# Fitting an antibody to a PIN domain

A protein surface that mixes oily side chains with charged ones poses a chemical problem: a binder has to cover the oily parts without stranding a charge away from water. The site here, on a bacterial PIN domain-containing protein, is such a surface, and the binder is an antibody Fv. All structures and binding outcomes below are computed predictions, not measurements.

Target sequence: MITFVDTNVLLDVFLPDPRWGEASKKLLDQAYAQGSLIINEIIYAELAPQFTGRSLLDDTLKVLGIRIVSLDLESAYGAGMKWKEYRKAGGTRNRVLADFLIAAHAKMHADRLLTRDRGFYKKYFSDIEIF

Starting design: VH: QVQLVQSGAEVKKPGASVKVSCKAFGYTFTIDVIHWVRQAPGQGLEWVGWIVINNGDTKYAQKFQGRVTMTRDTSISTAYMELSRLRSDDTAVYYCARLQILLAEFVLDVWGQGTMVTVSS VL: DIQMTQSPSSVSASVGDRVTIACRASQDINNGVNWYQQRPGKAPQLLIYAASNLYSGVPSRFSGSGSGTDFTLTINSLQPEDFATYYCQQNYNSALTFGGGTKLEIK

Modelled complex:
């Protein structure tokens, strides 16, 4: 099983978050036991400000067994179409294209998405399993 | 409480090998990294390497490449460091330590008690 | 390889003194420095992480500062239990490198 991991779940473990850290660690441990963990360049970029250098970020991903899967044009196109649907459905929310790229990429390259933002993804991306 | 307990002191001759164990208590030995650090008598701390417990991936300091092997047995929550072709300057206390990530930094928050390895003729 | 140069190698001080220990990295490592205390016959213990953050349970008389290449550990109002050896450690990558240590002795 391939699990795509959202930024906030990883930050819960790295900082750690006093409220969510243990829950996110348990979910991450469970996902690793059931298969592999992936992220993309968007998650990578969102993690980067927390690290003193790139080599520490890269080594952290390595020691956690997290693979990077590159964003592709098919996923990017799907994200754009979902963003259009979102705007038509109520478009006043402050959601950026990055959220849609994460979801579309997870749909194409993973079996599920691990995130704390469950309501958003369940509502607008009902064809993706949320872990 | 989280604890690392190491195997006992060892006396070896030059050219021999030594294998030090580090047993973990009080947590699940799954997504973990164990570092090994040594300290010669009267000297500073020297990093030897690390092992990822889940998959066995390792990284060794260049000085120890070809002489050190780190392994683990997750069924008994134990990490191992084996150092071969021992020399007198390998005489040191060998520590295992658990990696913790705080503010996206690698820290060694839990240390074993140390294992004295003496290499003498 | 990132090298960490620590100074002085030893310090003699009295209880109540203010002591400063320096650590220099061979390259810019941002705030990627940890500090450890080692009492005789004991394993090292974490004091400071990410240059300036106190680890849980560490007394507030300890403080860390610096960024880039130059870092300091400061002990305000030295206590008897503070006589130990102190190590800086680079944290810019996973191949950890320690400074040579500073032994703090009672005067």
């Amino acid at each position: 099983m391939i699990t795509f991991v959202d930024t906030n779940v990883l930050l819960d473990v790295f900082l750690p978050d006093p409220r969510w850290g243990e829950a996110s660690k348990k979910l991450l441990d469970q996902a690793y036991a059931q298969g592999s963990l992936i992220i993309n360049e968007i998650i990578y970029a969102e993690l980067a400000p927390q690290f003193t250098g790139r080599s520490l970020l890269d080594d952290t991903l390595k020691v956690l067994g997290i693979r990077i899967v590159s964003l592709d044009l098919e996923s990017a196109y799907g994200a754009g179409m979902k963003w259009k649907e979102y705007r038509k459905a109520g478009g006043t929310r402050n959601r950026v294209l990055a959220d849609f790229l994460i979801a579309a990429h997870a749909k194409m390259h993973a079996d599920r998405l691990l995130t704390r933002d469950r309501g958003f993804y369940k509502k607008y991306f009902s064809d993706i399993e949320i872990f | 409480q989280v604890q690392l307990v190491q195997s006992g002191a060892e006396v070896k001759k030059p050219g021999a090998s030594v294998k030090v164990s580090c047993k973990a208590f009080g947590y699940t030995f799954t997504i973990d990294v164990i570092h090994w650090v040594r300290q010669a008598p009267g000297q500073g701390l020297e990093w030897v390497g690390w092992i990822v417990i889940n998959n066995g991936d390792t990284k060794y300091a260049q000085k120890f490449q070809g002489r050190v092997t780190m392994t683990r047995d997750t069924s008994i929550s134990t990490a191992y460091m084996e150092l071969s072709r021992l020399r007198s300057d390998d005489t040191a206390v060998y520590y295992c330590a658990r990696l913790q990530i705080l503010l996206a930094e690698f820290v060694l928050d839990v240390w074993g008690q140390g294992t004295m390895v003496t290499v003498s003729s | 390889d990132i090298q960490m140069t620590q100074s002085p190698s030893s310090v003699s001080a009295s209880v109540g003194d203010r002591v400063t220990i320096a650590c220099r990295a061979s390259q810019d490592i941002n705030n990627g420095v940890n500090w450890y205390q080692q009492r005789p016959g004991k394993a090292p213990q974490l004091l400071i992480y990410a240059a300036s953050n106190l680890y849980s349970g560490v007394p507030s008389r300890f403080s860390g500062s610096g960024s880039g290449t130059d870092f300091t550990l400061t002990i305000n109002s030295l206590q008897p239990e503070d006589f130990a050896t102190y190590y800086c450690q680079q944290n810019y990558n996973s191949a950890l490198t320690f400074g040579g240590g500073t032994k703090l002795e009672i005067k």

Residues are numbered sequentially along each chain. At the start, the heavy chain covers target residues including Phe14, Tyr32, Leu56 and Val63, while the light chain meets target Thr52, Gly53 and Asp59. Each trial makes one substitution in the baseline, the best design so far.

## 1. What does light N93D do in CDR-L3?

With light N93D, the antibody is less likely to bind, by the model. Light Asn93 only grazes target Ser55, Leu56 and Asp59, and the variant cannot be placed reliably enough to read its contacts. Repulsion between the new carboxylate and target Asp59 is a plausible cause. The starting design remains the baseline.

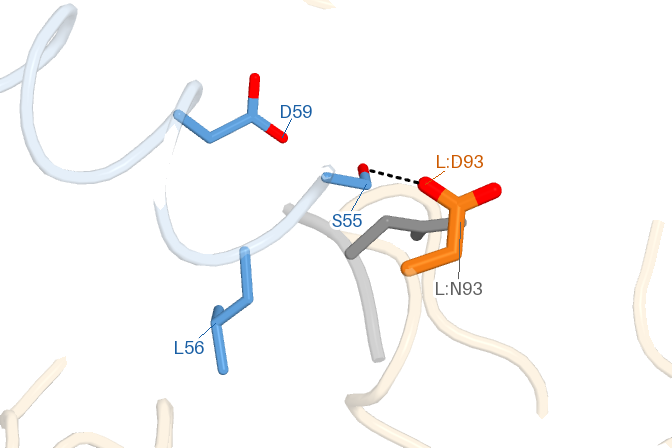
Light N93D, with the old side chain in gray, the new one in orange, and target Ser55, Leu56 and Asp59 in blue. Dashes in these pictures mark polar contacts in a single prediction; some don't hold up in repeat predictions, and the text doesn't count them.

## 2. How does the larger ring of heavy F106W fare?

Heavy F106W improves the modelled interface greatly. In CDR-H3, Phe106 rests against target Leu56 and Thr60. Tryptophan keeps the Leu56 contact, extends along the target helix to Asp59 and Val63, and hydrogen-bonds to Thr60. Its broader ring and NH donor probably suit this partly oily, partly polar patch.

Elsewhere, light Asn91 gains a backbone hydrogen bond to target Thr52, while light Ser94 loses one to target Asp59. F106W joins the baseline.

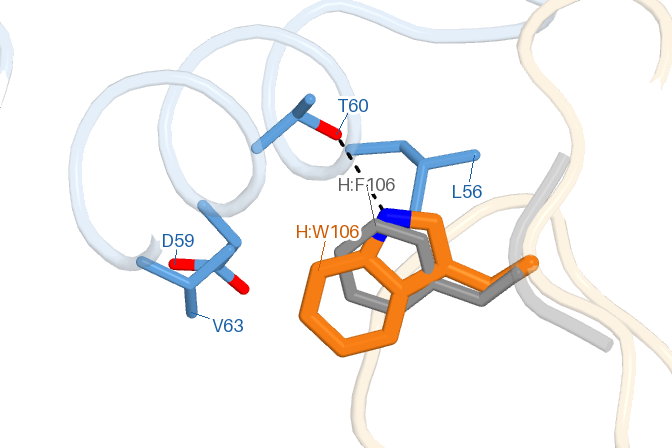
Heavy F106W beside target Leu56, Asp59, Thr60 and Val63.

## 3. Does moving a branch with heavy L103I matter?

Predicted binding is essentially unchanged by heavy L103I. Both versions of this CDR-H3 residue hydrogen-bond to target Phe14 and Leu15, backbone to backbone, which may leave side-chain branching little to do. Heavy Thr30 gains a hydrogen bond to target Asp29, but the baseline keeps leucine.

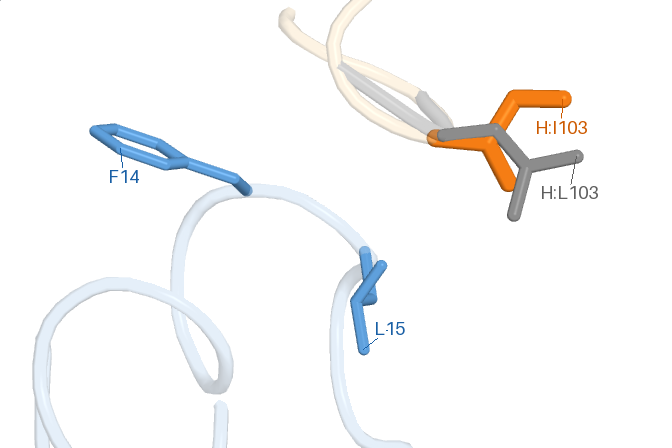
Heavy L103I with target Phe14 and Leu15.

## 4. What follows when heavy N54R adds a positive charge?

Heavy N54R improves predicted binding. In CDR-H2, Asn54 lies against target Tyr32 and hydrogen-bonds to it. Arginine still leans on that ring, but forms a salt bridge with target Asp29 and a hydrogen bond to the backbone of target Leu64. Its length and charged tip seem well matched to these scattered acceptors.

Heavy Thr30 also picks up contacts with target Lys25 and Asp29, which may contribute, while heavy Ile31 leaves target Tyr32. N54R is carried forward.

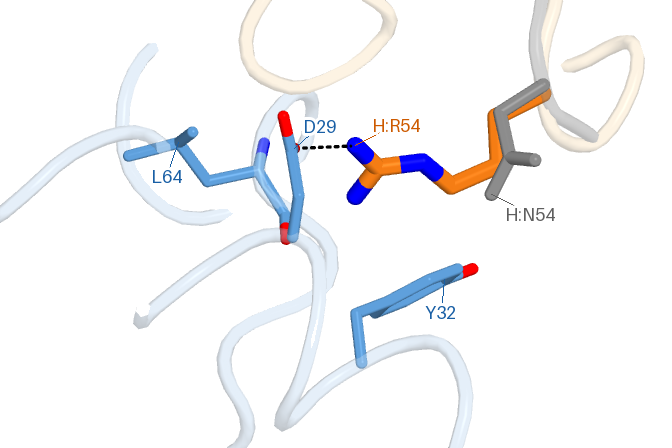
Heavy N54R among target Asp29, Tyr32 and Leu64.

## 5. What happens when heavy E105Q removes a charge?

The modelled interface improves with heavy E105Q. In CDR-H3, Glu105 only brushes target Thr52 and Leu56, and glutamine brushes just Thr52, so direct contacts explain little. Light Asn91 does settle against target Leu56, and a neutral amide may cost less to shield from water than a carboxylate. E105Q enters the baseline.

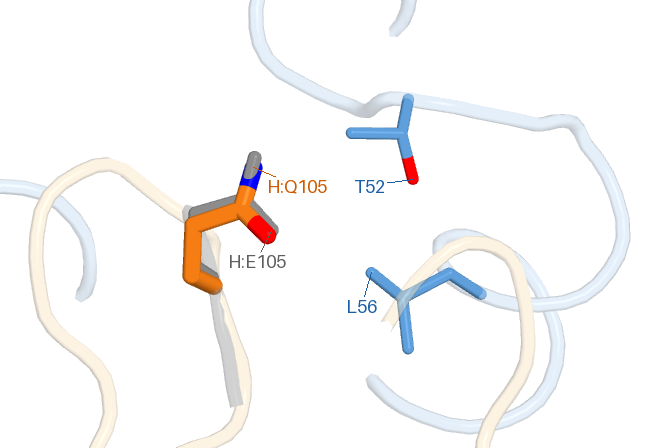
Heavy E105Q near target Thr52 and Leu56.

## 6. What does reversing a charge with heavy D57K do?

Heavy D57K leaves the antibody about as likely to bind, by the model. Aspartate and lysine at this CDR-H2 position both lie against target Lys62. Like charges might be expected to repel, but perhaps water screens them here. Aspartate stays.

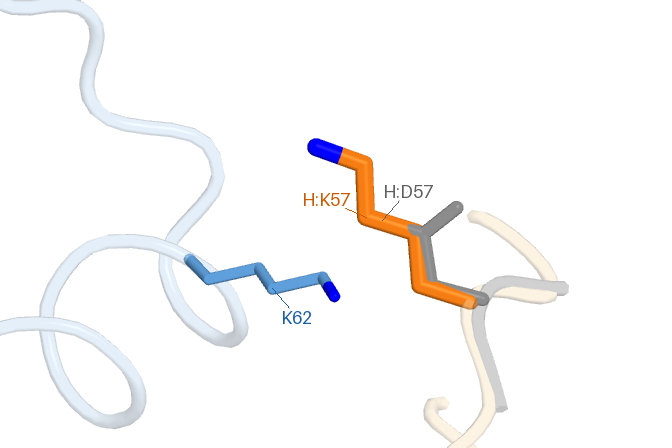
Heavy D57K next to target Lys62.

## 7. How does light Y92H affect the interface?

Light Y92H makes no clear difference to predicted binding. In CDR-L3, Tyr92 covers target Thr52 and Gly53. Histidine instead hydrogen-bonds to the backbone of Thr52, and light Asn91 loses contact with target Leu56. These changes may offset each other, and the baseline keeps tyrosine.

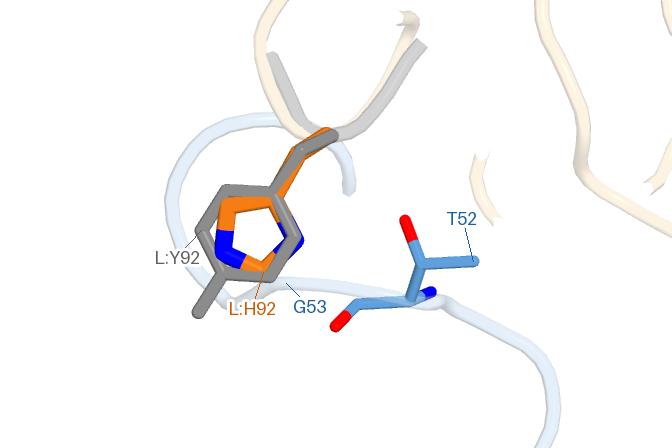
Light Y92H with target Thr52 and Gly53.

## 8. What if light Y92L removes the ring?

The modelled interface holds steady with light Y92L. Leucine keeps the contact with target Thr52 but not Gly53. Light Asn30 loses its own contact with Thr52, while heavy Trp50 gains one with target Asp59. The ring appears dispensable, though leucine is not adopted.

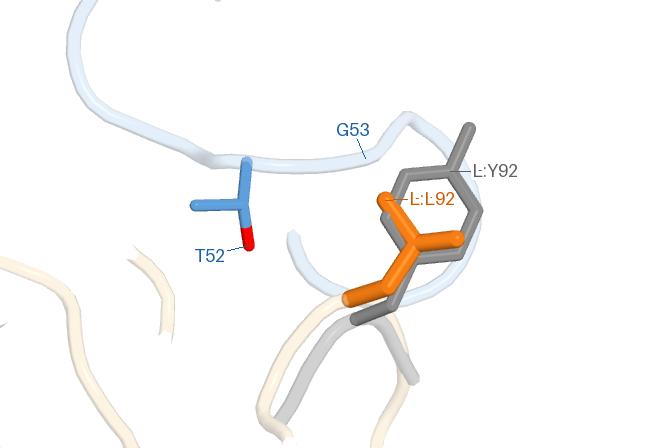
Light Y92L beside target Thr52 and Gly53.

## 9. How does the small, polar side chain of light Y92T compare?

After light Y92T, predicted binding is about the same. Tyrosine's packing against target Thr52 and Gly53 gives way to a backbone hydrogen bond with target Ser55, and light Asn30 no longer rests on Thr52. The position seems to accept quite different chemistries. The baseline stands.

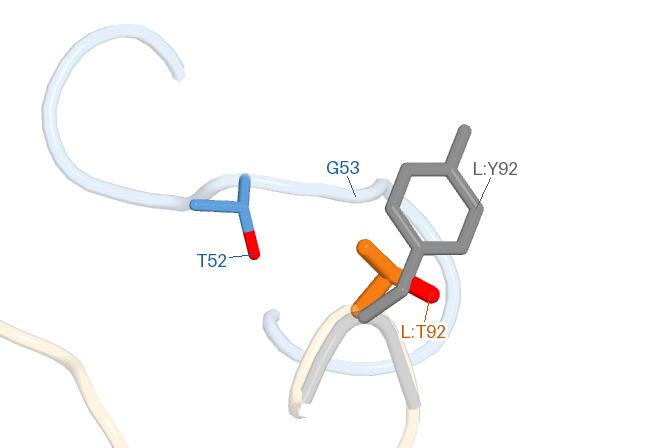
Light Y92T near target Thr52 and Gly53.

## 10. What does heavy L103R change in CDR-H3?

Heavy L103R has little effect on predicted binding. Arginine keeps leucine's backbone hydrogen bonds with target Phe14 and Leu15, again suggesting that the main chain does the work. Heavy Thr30 loses its hydrogen bond to target Lys25, and heavy Arg54 its salt bridge with target Asp29, so neither looks essential. Leucine is retained.

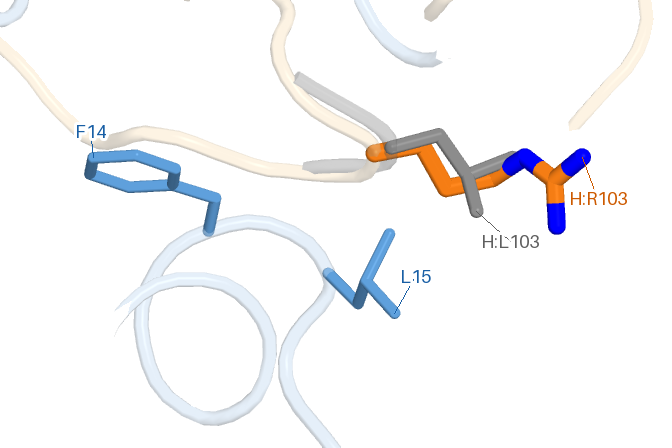
Heavy L103R alongside target Phe14 and Leu15.

## 11. Does shortening a side chain with light N30S matter?

By the model, the light N30S variant is about as likely to bind as the baseline. In CDR-L1, Asn30 sits against target Thr52, which serine hardly reaches. Heavy Thr30 also loses its hydrogen bond to target Lys25. Both contacts appear minor, and asparagine stays.

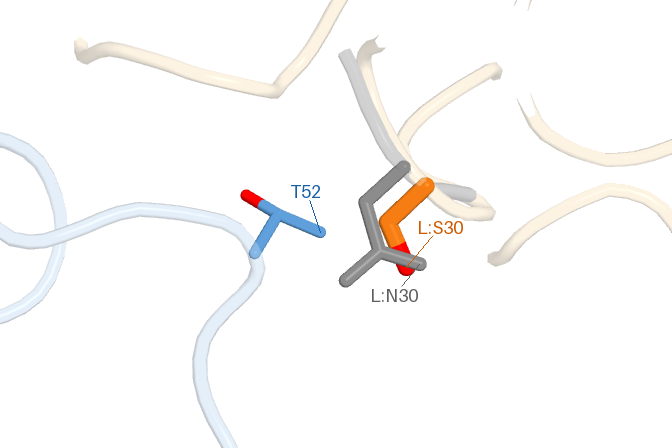
Light N30S with target Thr52.

## 12. What comes of the added bulk in heavy I101W?

Heavy I101W leaves the modelled interface about level. In CDR-H3, Ile101 touches target Phe14, whereas tryptophan also reaches target Thr60, Val63 and Leu64. Heavy Ile31 gains contact with target Lys25, but heavy Thr30 loses its hydrogen bond there and heavy Asp57 parts from target Lys62. Those losses may cancel the wider coverage. Isoleucine remains.

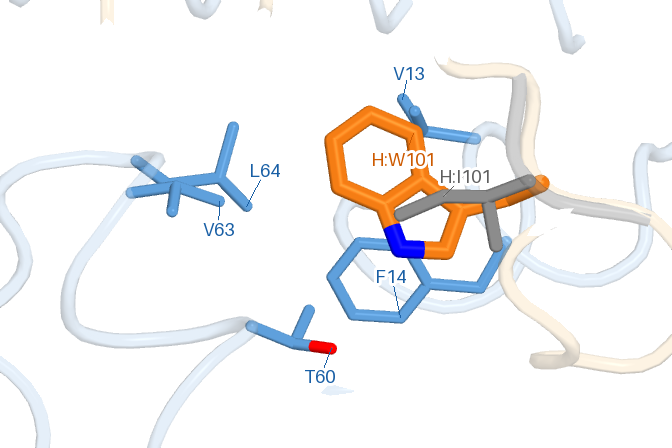
Heavy I101W among target Val13, Phe14, Thr60, Val63 and Leu64.

## 13. What effect does light N53Y have in CDR-L2?

Predicted binding is effectively unchanged with light N53Y. Neither asparagine nor tyrosine makes lasting contact with the target, so the ring presumably has nothing to act on. The substitution is set aside.

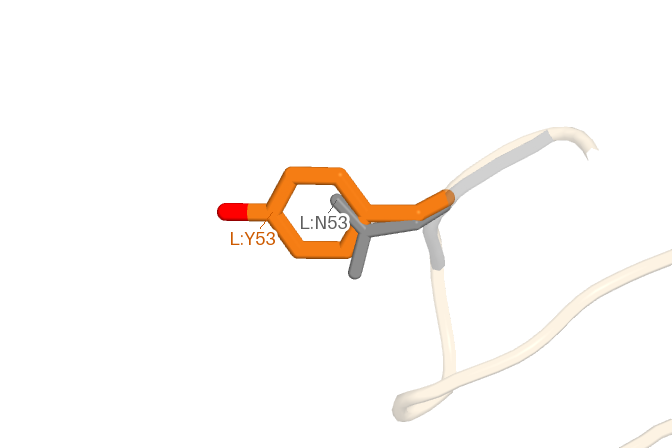
Light N53Y, with no target residue close enough to draw.

## 14. Does the longer acid of heavy D57E make a difference?

With heavy D57E, the modelled interface neither improves nor deteriorates appreciably. Glutamate lies against target Lys62, as aspartate does. Since lysine behaves similarly, charge pairing probably contributes little here. The baseline keeps aspartate.

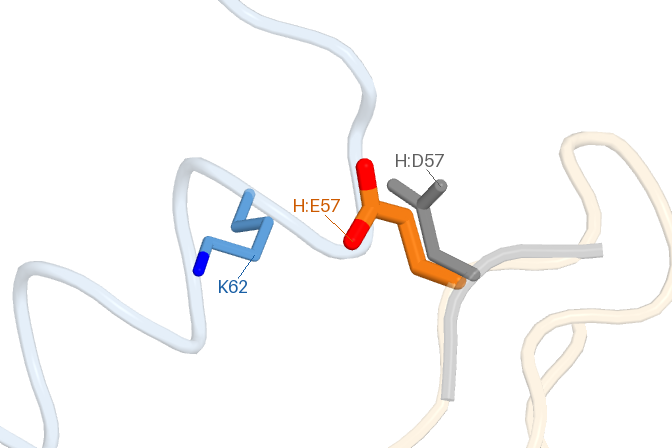
Heavy D57E beside target Lys62.

## 15. How does the oily side chain of light N30I fare?

Light N30I yields much the same predicted binding. Isoleucine takes over asparagine's contact with target Thr52. Heavy Trp106 loses its packing against target Thr60, and light Asn91 its contacts with target Thr52 and Leu56. The contacts do not explain why these losses cost so little. Asparagine is kept.

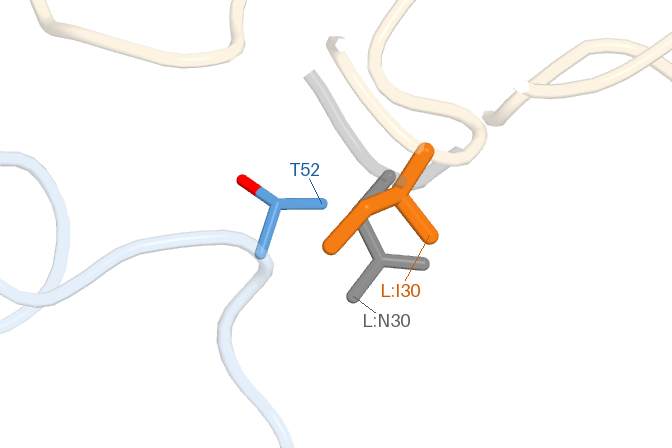
Light N30I next to target Thr52.

## The best design

The best design carries heavy F106W, N54R and E105Q. By the model, it is far more likely to bind than the starting design, and its interface is predicted with confidence.

Final design: VH: QVQLVQSGAEVKKPGASVKVSCKAFGYTFTIDVIHWVRQAPGQGLEWVGWIVIRNGDTKYAQKFQGRVTMTRDTSISTAYMELSRLRSDDTAVYYCARLQILLAQWVLDVWGQGTMVTVSS VL: DIQMTQSPSSVSASVGDRVTIACRASQDINNGVNWYQQRPGKAPQLLIYAASNLYSGVPSRFSGSGSGTDFTLTINSLQPEDFATYYCQQNYNSALTFGGGTKLEIK

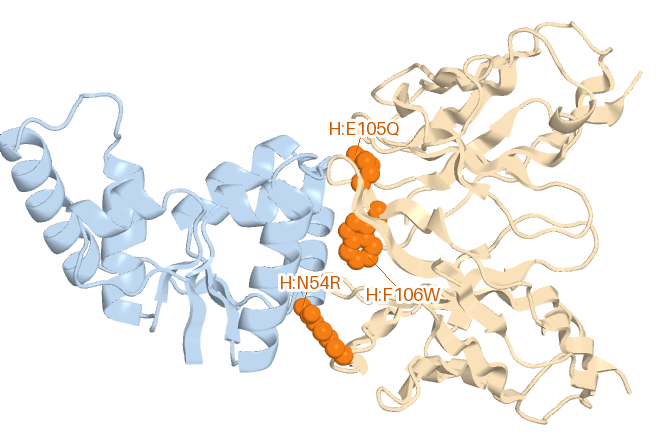
The whole final complex, with the target in pale blue, the binder in pale orange, and side chains that differ from the start as orange spheres.

## What this target wants from a binder

Above all, the predictions favor a broad aromatic ring with a hydrogen-bond donor at heavy position 106, lying along the target helix from Leu56 to Val63. They also favor a long, positive side chain at heavy 54, within reach of target Asp29, Tyr32 and Leu64, and a neutral amide over an acid at heavy 105.

Around these, heavy Val33, Trp50 and Val52 enclose target Val63, though none is varied here. The backbones of heavy 103 and 104 pair with the target's main chain around Phe14, whose contact with heavy 101 is served by either isoleucine or tryptophan.

Heavy 57 and 103 and light 30, 53 and 92 tolerate the substitutions tried without predicted gain, and extra contacts alone do not ensure one. The choice to avoid is aspartate at light 93, close to target Asp59, where the predictions favor neutral asparagine.